# A Nanobody Against a Leucine-Rich Repeat Protein from Paramoeba aestuarina

The target, a leucine-rich repeat protein from Paramoeba aestuarina (the sequence may be one domain of it), offers its binder a surface built from the strands of successive repeats and the loops beside them. Histidines recur along the strands, mixed with acidic residues and small greasy ones, while the loops add a tyrosine and a tryptophan. The binder is a nanobody, which meets this surface with three loops, CDR1, CDR2 and CDR3. Everything reported here, structures and outcomes alike, is a computer prediction based on how favorably a model rates the interface; nothing was measured.

Target sequence: MSQQTLMELFIKGMTNSGALTEIGDVDDFETWRGIQLNDSNDLVEIHWAYFDIGGSVALEWLPPTVESVALNNNFLIGSLDLSLLQSPLWHFDVSYNVFRGEIRLDRLPKSLRVLNVSKNKLDGSIDLEHLPAGLEALHLNGNSFEGIVCLNNLPEELVGLDLSENFFCGELDLTSLPPNIRHVHLYENSFSGVTDFSQLPPSLENFDISSTLVEGEATVKDDQDFTFPLAVTVNRN

Starting nanobody sequence: QVQLVESGGALVQPGGSLRLSCAASGFTRLIKAIRWYRQAPGKEREWVAGMEVGTGSTSYEDSVKGRFTISRDDARNTVYLQMNSLKPEDTAVYYCNVDLYLPYWGQGTQVTVSS

This is the structural model for those sequences.
């Protein structure tokens, strides 16, 4: 199937697709806005952030050569079947849309380094124990996710994790965070119980678990940007 | 593999002007926000100015409002901070920061305002 045919199928359910095609030729996707081809004329990047597009995109037709997709800050609707994503995709951003339903994170492509589904209408529970080994950033914030999460098997390359502004609950084990993690946002959730903050990795630069039900004690250096709920006793050094 | 290189820092007299540049390379179409920070000796790093790339919206810290202007040149993948009416209290190392999929920082450029 040609790249032209795949791209036409990919956007078939989209509204306002003229934002992509009207400057060029609708029958020649190489003229469309926000795309990038490599030297072999394969589509490798799709960048349609802030295009006022709506309706749906058909992930099953995304060309298999694509390495980066940015669809953030639009009005896209429907569900997300992330099992349809394929290598060599390393970056997938659909944040600030109107996607709804549940997602599965256990079949993401091994190439994936960045996944951002923040600020949608997604719900259900999330399994963080089967993420790709090379994942560097995971943004799930600002949805309606619920249930318990396990942070003990996060990928070694993870640098940023944002679970904030959801309905996650249960106790957290923060004693096995990845060694290079720099940013962890857990705020505005229903996490609870006595939490051990004594083993946060030295790489951590920004940590926010405010507006939760966790209790405990933490020691914070003057240069650490760490924020806790009232039930956590904070000792400053 | 994103890289940020600041330039344009110099010694300038009070009331003078400087234009700082931040050249970005690697995945620059993914940049969501651009910010300038500064750090004076013995002080904490402070935010100076910011631009949301998608909307073009800009904002400034109160002490620089009306004197500093953040802008960008997409053709050159370069962000600018135009600094006018410089004062001795503007003396600092200036850093650019981009919000991509993670925050990235440049190495900084020194601005010194003195007679």
């Amino acid at each position: 199937m040609s790249q032209q045919t795949l791209m036409e199928l990919f956007i078939k359910g989209m509204t306002n697709s003229g934002a992509l095609t009207e400057i060029g030729d609708v029958d020649d996707f190489e003229t469309w806005r926000g795309i990038q081809l490599n030297d072999s004329n394969d589509l490798v990047e799709i960048h349609w952030a802030y295009f006022d597009i709506g309706g749906s995109v058909a992930l099953e037709w995304l060309p298999p050569t694509v390495e980066s997709v940015a669809l953030n800050n639009n009005f896209l609707i429907g569900s997300l079947d992330l099992s349809l994503l394929q290598s060599p995709l390393w970056h997938f951003d659909v944040s600030y849309n109107v996607f709804r339903g549940e997602i599965r994170l256990d079949r993401l492509p091994k190439s994936l380094r960045v996944l951002n589904v923040s600020k949608n209408k997604l719900d259900g529970s999330i399994d963080l124990e089967h993420l790709p080994a090379g994942l560097e950033a995971l943004h799930l914030n600002g949805n309606s996710f619920e249930g318990i999460v396990c942070l003990n098997n996060l990928p070694e390359e993870l640098v940023g994790l944002d679970l904030s502004e959801n309905f996650f609950c249960g106790e957290l084990d923060l004693t096995s965070l990845p060694p290079n993690i720099r940013h962890v946002h857990l705020y505005e959730n229903s996490f609870s119980g006595v939490t051990d903050f004594s083993q946060l990795p030295p790489s951590l630069e920004n940590f926010d678990i405010s507006s939760t039900l966790v209790e405990g004690e933490a020691t914070v250096k003057d240069d650490q940007d760490f924020t806790f709920p009232l039930a956590v006793t904070v000792n400053r050094n | 593999q994103v890289q940020l290189v600041e330039s344009g820092g110099a010694l300038v007299q009070p009331g003078g002007s400087l234009r700082l540049s931040c050249a970005a390379s690697g995945f620059t179409r993914l940049i969501k926000a651009i910010r300038w920070y500064r750090q004076a000796p013995g002080k904490e790093r402070e935010w100076v100015a910011g631009m949301e790339v998608g909307t073009g919206s800009t904002s400034y810290e109160d002490s620089v409002k009306g004197r500093f202007t953040i802008s960008r040149d997409d053709a050159r993948n370069t962000v600018y901070l135009q600094m006018n009416s410089l004062k001795p209290e503007d003396t600092a190392v200036y850093y650019c920061n981009v919000d991509l999929y993670l925050p990235y920082w440049g190495q900084g450029t020194q601005v010194t305002v003195s007679s």

Residues are numbered sequentially along each chain. In the starting model, the binder's CDR1 covered the earlier repeats: Phe27 lay against target Trp90, Arg29 formed a salt bridge with Glu45 and touched His47, Leu30 sat among His47, Trp90 and His91, and Lys32 paired with Asp93. In CDR2, Thr55 met Tyr50. CDR3 reached the later repeats, with Tyr101 against Trp90 and Val114, Leu102 against Ala137 and Val159, and Pro103 against His183. The backbone of Tyr101 also hydrogen-bonded to His139.

Each design below added one or two edits to the best design so far, called the baseline. A design replaced the baseline only when it was predicted to bind better.

1. The first design carried Gly54Phe in CDR2 and Asp99Glu in CDR3. On the model's prediction, the double mutant looked like an improvement, and it became the baseline. Gly54 had only grazed target Tyr50, whereas Phe54 lay against both Ala49 and Tyr50. Residue 99 had no steady target contact before or after. Arg29 lost its touch on His47 but kept its salt bridge with Glu45. The added aromatic surface at position 54 probably helped, though the two edits were not tested apart.

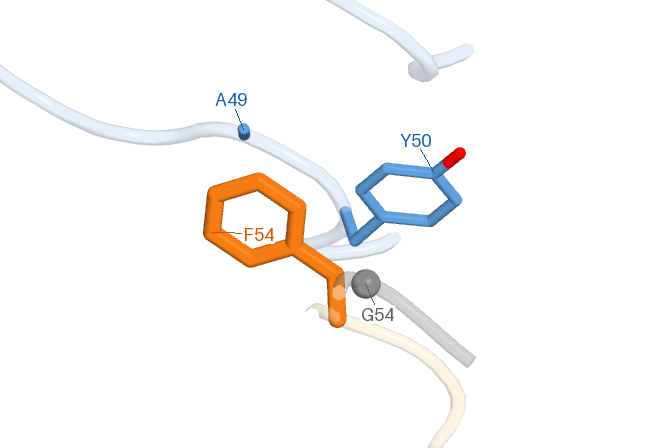
Close-up of Gly54Phe beside target residues Ala49 and Tyr50, with the old side chain in gray, the new one in orange and the target's residues in blue. Throughout, dashed lines are the polar contacts of just the one model drawn; the text counts only contacts that most of the models share.

2. The second design combined Phe54Leu in CDR2 with Tyr101Ile in CDR3. Predicted call: the pair reduced binding, and by a wide margin, so the baseline stood. Phe54 had rested on Ala49 and Tyr50, and Tyr101 on Trp90 and Val114, with its backbone bonded to His139. With both edits in, the model found no binding arrangement it could trust. Both replaced an aromatic ring with a smaller aliphatic side chain, which may have cost contact area; which one mattered more is unknown.

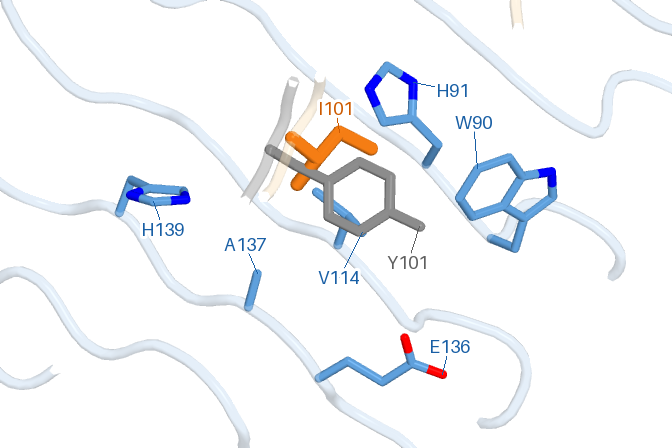
Close-up of Tyr101Ile, the variant laid onto the earlier design's pose, near target residues Trp90, His91, Val114, Glu136, Ala137 and His139.

3. Next came Leu30Lys in CDR1 with Leu102Ile in CDR3. Once both were made, the predicted interaction with the target was severely undermined, and neither was kept. Leu30 had sat among His47, Trp90 and His91, and Leu102 against Ala137 and Val159; the new model placed neither replacement reliably. A charged lysine seems a poor substitute for a greasy side chain beside Trp90, but the pairing leaves the blame undivided.

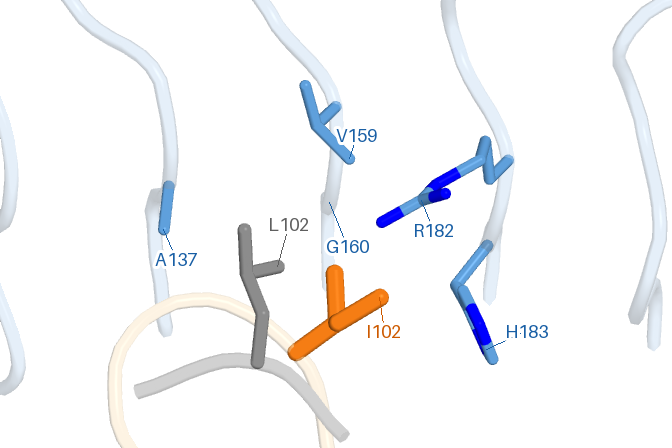
Close-up of Leu102Ile near target residues Ala137, Val159, Gly160, Arg182 and His183.

4. Leu30Met was then tried alone. With this edit applied, binding was predicted to go down sharply, and Leu30 was retained. The baseline leucine touched His47, Trp90 and His91, while the methionine design gave no dependable pose. Methionine is also greasy and of similar size, so the contacts do not explain so large a drop. A close fit around leucine's particular shape is one possibility.

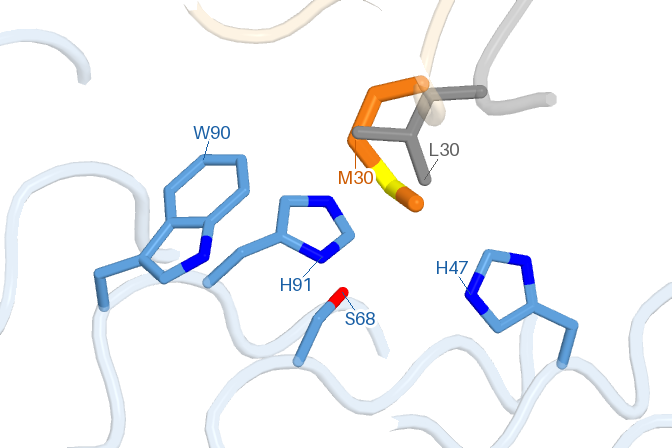
Close-up of Leu30Met near target residues His47, Ser68, Trp90 and His91.

5. Phe27Leu in CDR1 was paired with Leu102Phe in CDR3. With the baseline as the point of comparison, the predicted binding outcome was a loss, and a large one; the baseline was unchanged. Phe27 had lain against Trp90, and Leu102 against Ala137 and Val159. No trustworthy arrangement emerged for the double mutant. Position 27 lost the aromatic ring facing a tryptophan while position 102 gained bulk, and either change could have been responsible.

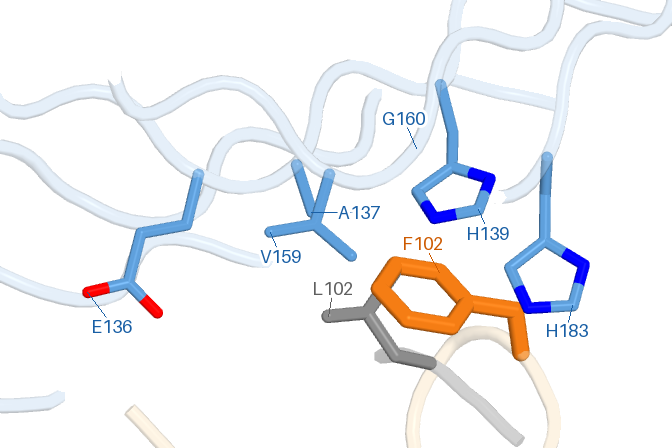
Close-up of Leu102Phe near target residues Glu136, Ala137, His139, Val159, Gly160 and His183.

6. Two neighbors in CDR1 were changed together: Arg29Pro and Leu30Phe. Once they were in the sequence, predicted affinity was far lower, and both were dropped. Arg29 had held a salt bridge with Glu45, and Leu30 had contacted His47, Trp90 and His91. The model could not place the altered loop with confidence. Proline has no charge to offer Glu45, a likely handicap, but this design could not separate that from the effect of the bulkier phenylalanine.

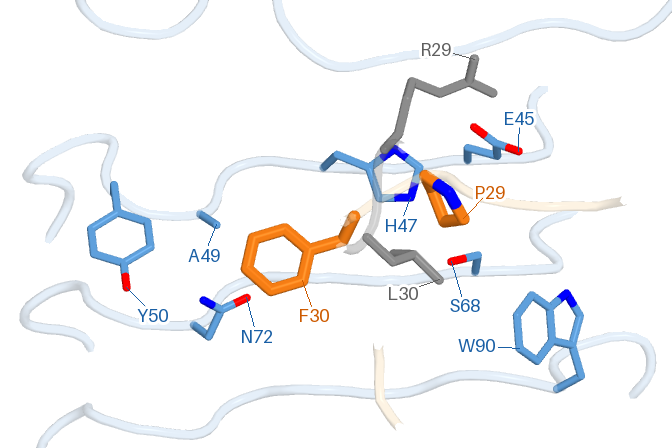
Close-up of Arg29Pro and Leu30Phe near target residues Glu45, His47, Ala49, Tyr50, Ser68, Asn72 and Trp90.

7. CDR1 was edited again, with Phe27Tyr and Arg29Asn. By the model's reckoning, this double mutant looked like an improvement, and it became the new baseline. Tyr27 kept the contact with Trp90, and Asn29 exchanged the salt bridge with Glu45 for a hydrogen bond. Both replacements thus preserved the character of the original contacts, aromatic at 27 and polar at 29. That fits a tolerated change better than it explains a gain, and the edits were not separated.

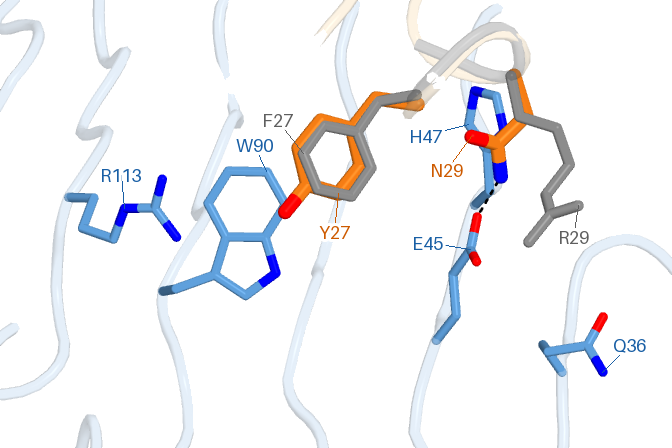
Close-up of Phe27Tyr and Arg29Asn near target residues Gln36, Glu45, His47, Trp90 and Arg113.

8. Leu30Phe returned, this time by itself on the new baseline. Predicted call: it greatly reduced binding, and the baseline kept its leucine. Leu30 now rested on Trp90 and His91, and the phenylalanine design lost any reliable pose. The larger, rigid ring may not have fitted the space that leucine occupied.

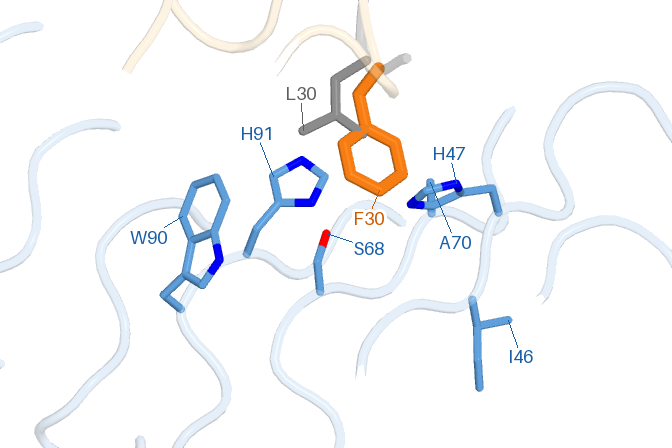
Close-up of Leu30Phe near target residues Ile46, His47, Ser68, Ala70, Trp90 and His91.

9. Asn29Gly in CDR1 was combined with Tyr101Leu in CDR3. Once these were made, the interaction was predicted to be badly undermined, and neither went forward. Asn29 had hydrogen-bonded to Glu45. Tyr101 had lain against Trp90, Val114 and Ala137, with its backbone bonded to His139. The double mutant yielded no credible pose. Glycine has no side chain to reach Glu45, and leucine has no aromatic ring, so either edit was a plausible culprit.

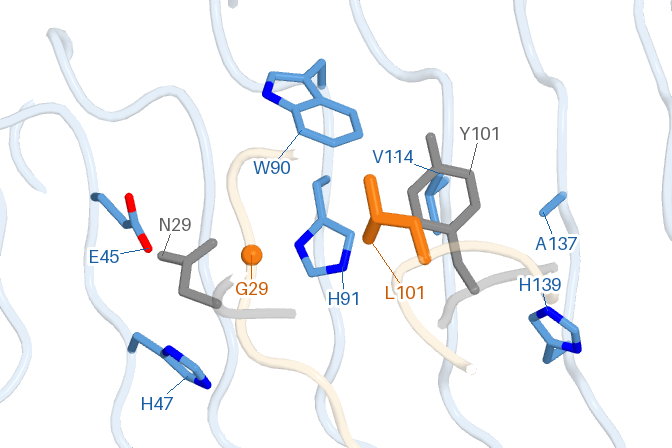
Close-up of Asn29Gly and Tyr101Leu, the variant laid onto the earlier design's pose, near target residues Glu45, His47, Trp90, His91, Val114, Ala137 and His139.

10. Asn29Gly was then made alone. With it applied, binding was again predicted to go down steeply, and Asn29 stayed. The hydrogen bond to Glu45 had no side chain left to make it, and the model lost its confident placement. This edit was therefore enough by itself to produce a collapse like that of design 9, which leaves the contribution of Tyr101Leu unknown.

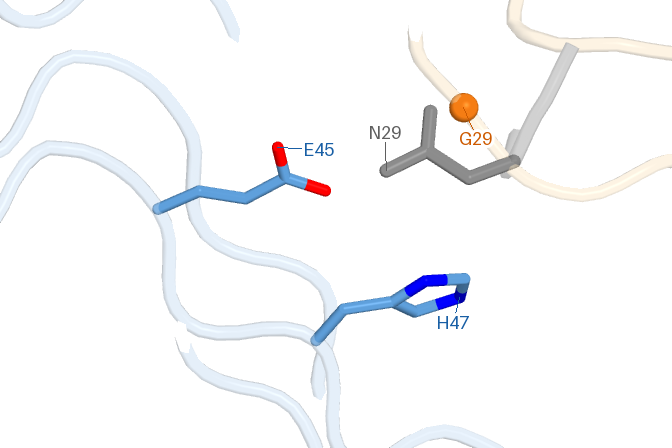
Close-up of Asn29Gly, the variant laid onto the earlier design's pose, near target residues Glu45 and His47.

11. Tyr101Trp in CDR3 was a single edit. Measured against the baseline, the predicted binding outcome was a gain, and Trp101 was carried forward. Tyr101 had touched Trp90, Val114 and Ala137; Trp101 kept all three and added His91, while its backbone kept the hydrogen bond to His139. The larger aromatic surface probably accounts for the benefit.

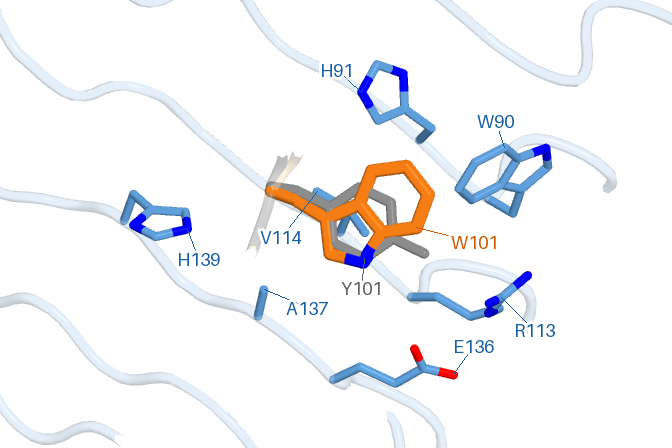
Close-up of Tyr101Trp near target residues Trp90, His91, Arg113, Val114, Glu136, Ala137 and His139.

12. Asn29Asp in CDR1 was joined to Thr55Leu in CDR2. With both in the sequence, predicted affinity was about unchanged, and the baseline was left as it was. Asn29 had hydrogen-bonded to Glu45 and His47; Asp29 kept the bond to His47 but set a second negative charge close to Glu45. Leu55 still met Tyr50, as Thr55 had. The retained contacts may have offset the charge repulsion, though the edits could also have had opposite effects.

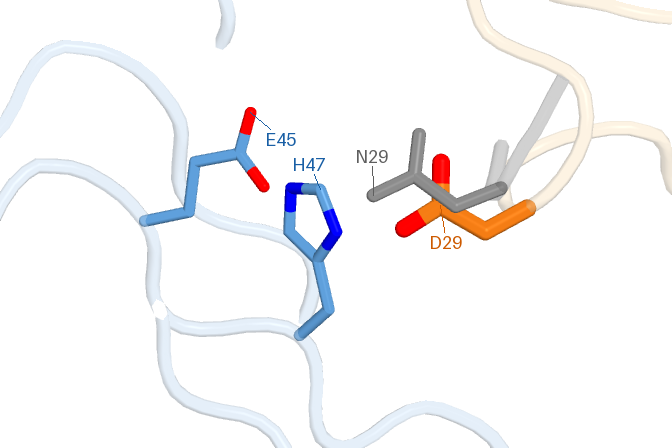
Close-up of Asn29Asp near target residues Glu45 and His47.

13. Phe54Ala in CDR2 was paired with Pro103Gly in CDR3. In the prediction, the double mutant looked like a step backward, a plain one, and it was set aside. Phe54 had covered Ala49 and Tyr50, while Ala54 reached only Tyr50. Pro103 had touched His183, and Gly103 made no lasting contact. Both edits trimmed side chains, so lost contact area is the likely reason, with the share of each unresolved.

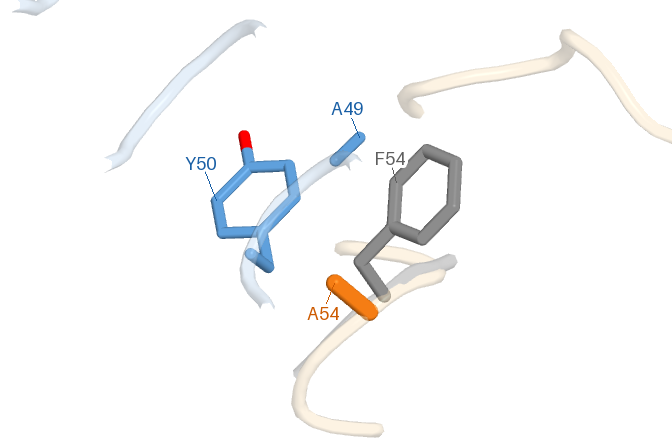
Close-up of Phe54Ala near target residues Ala49 and Tyr50.

14. The last design carried Thr55Gly alone, in CDR2. Predicted call: it reduced binding by a large margin, and Thr55 was kept. Thr55 had rested on Tyr50, and Gly55 had no steady partner. The whole pose shifted, and Leu102 lost its contact with Ala137. Losing the side chain probably removed a useful anchor on Tyr50.

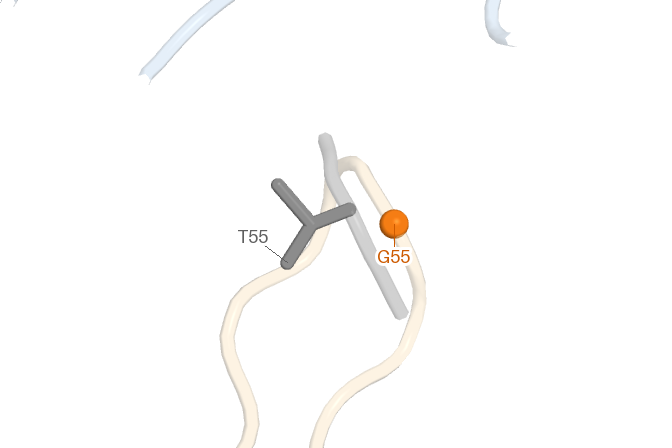
Close-up of Thr55Gly, with the old binder laid onto the new pose; no target residue lies close enough to be drawn.

The overall best was design 11, which differed from the starting nanobody by Phe27Tyr, Arg29Asn, Gly54Phe, Asp99Glu and Tyr101Trp. It was predicted to bind far better than the start, through an interface modelled with confidence.

Final nanobody sequence: QVQLVESGGALVQPGGSLRLSCAASGYTNLIKAIRWYRQAPGKEREWVAGMEVFTGSTSYEDSVKGRFTISRDDARNTVYLQMNSLKPEDTAVYYCNVELWLPYWGQGTQVTVSS

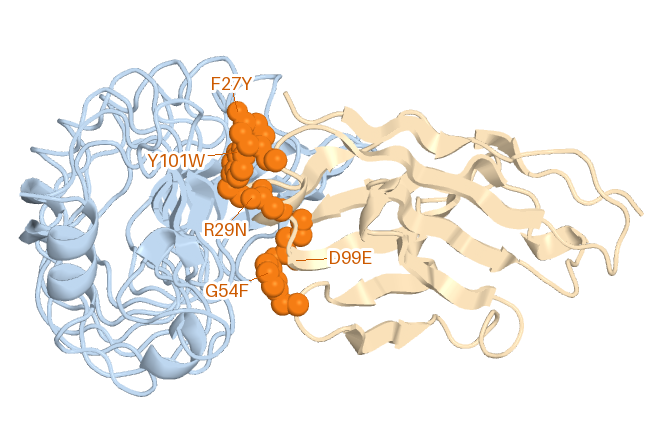
The whole final complex, with the target in pale blue, the binder in pale orange and the side chains that differ from the start shown as orange spheres.

Overall, the predictions favor a binder that matches each part of this surface with a distinct kind of side chain. Position 101 carries the center and favors a large aromatic, tryptophan over tyrosine, against Trp90, His91, Val114 and Ala137. Position 30 favors leucine: methionine and phenylalanine each failed alone, and lysine failed in a pair. Position 29 needs a polar side chain near Glu45 and His47; glycine is to be avoided, and proline is suspect. Position 55 needs a side chain that reaches Tyr50, which glycine lacks.

Other lessons are less certain because the edits came in pairs. An aromatic residue seems to suit position 27, facing Trp90, and position 54, over Ala49 and Tyr50. Leu102 and Pro103 appear worth keeping against Ala137, Val159 and His183. Lys32, never varied, held its salt bridge with Asp93 in both the starting and final models, a sensible charge match to preserve.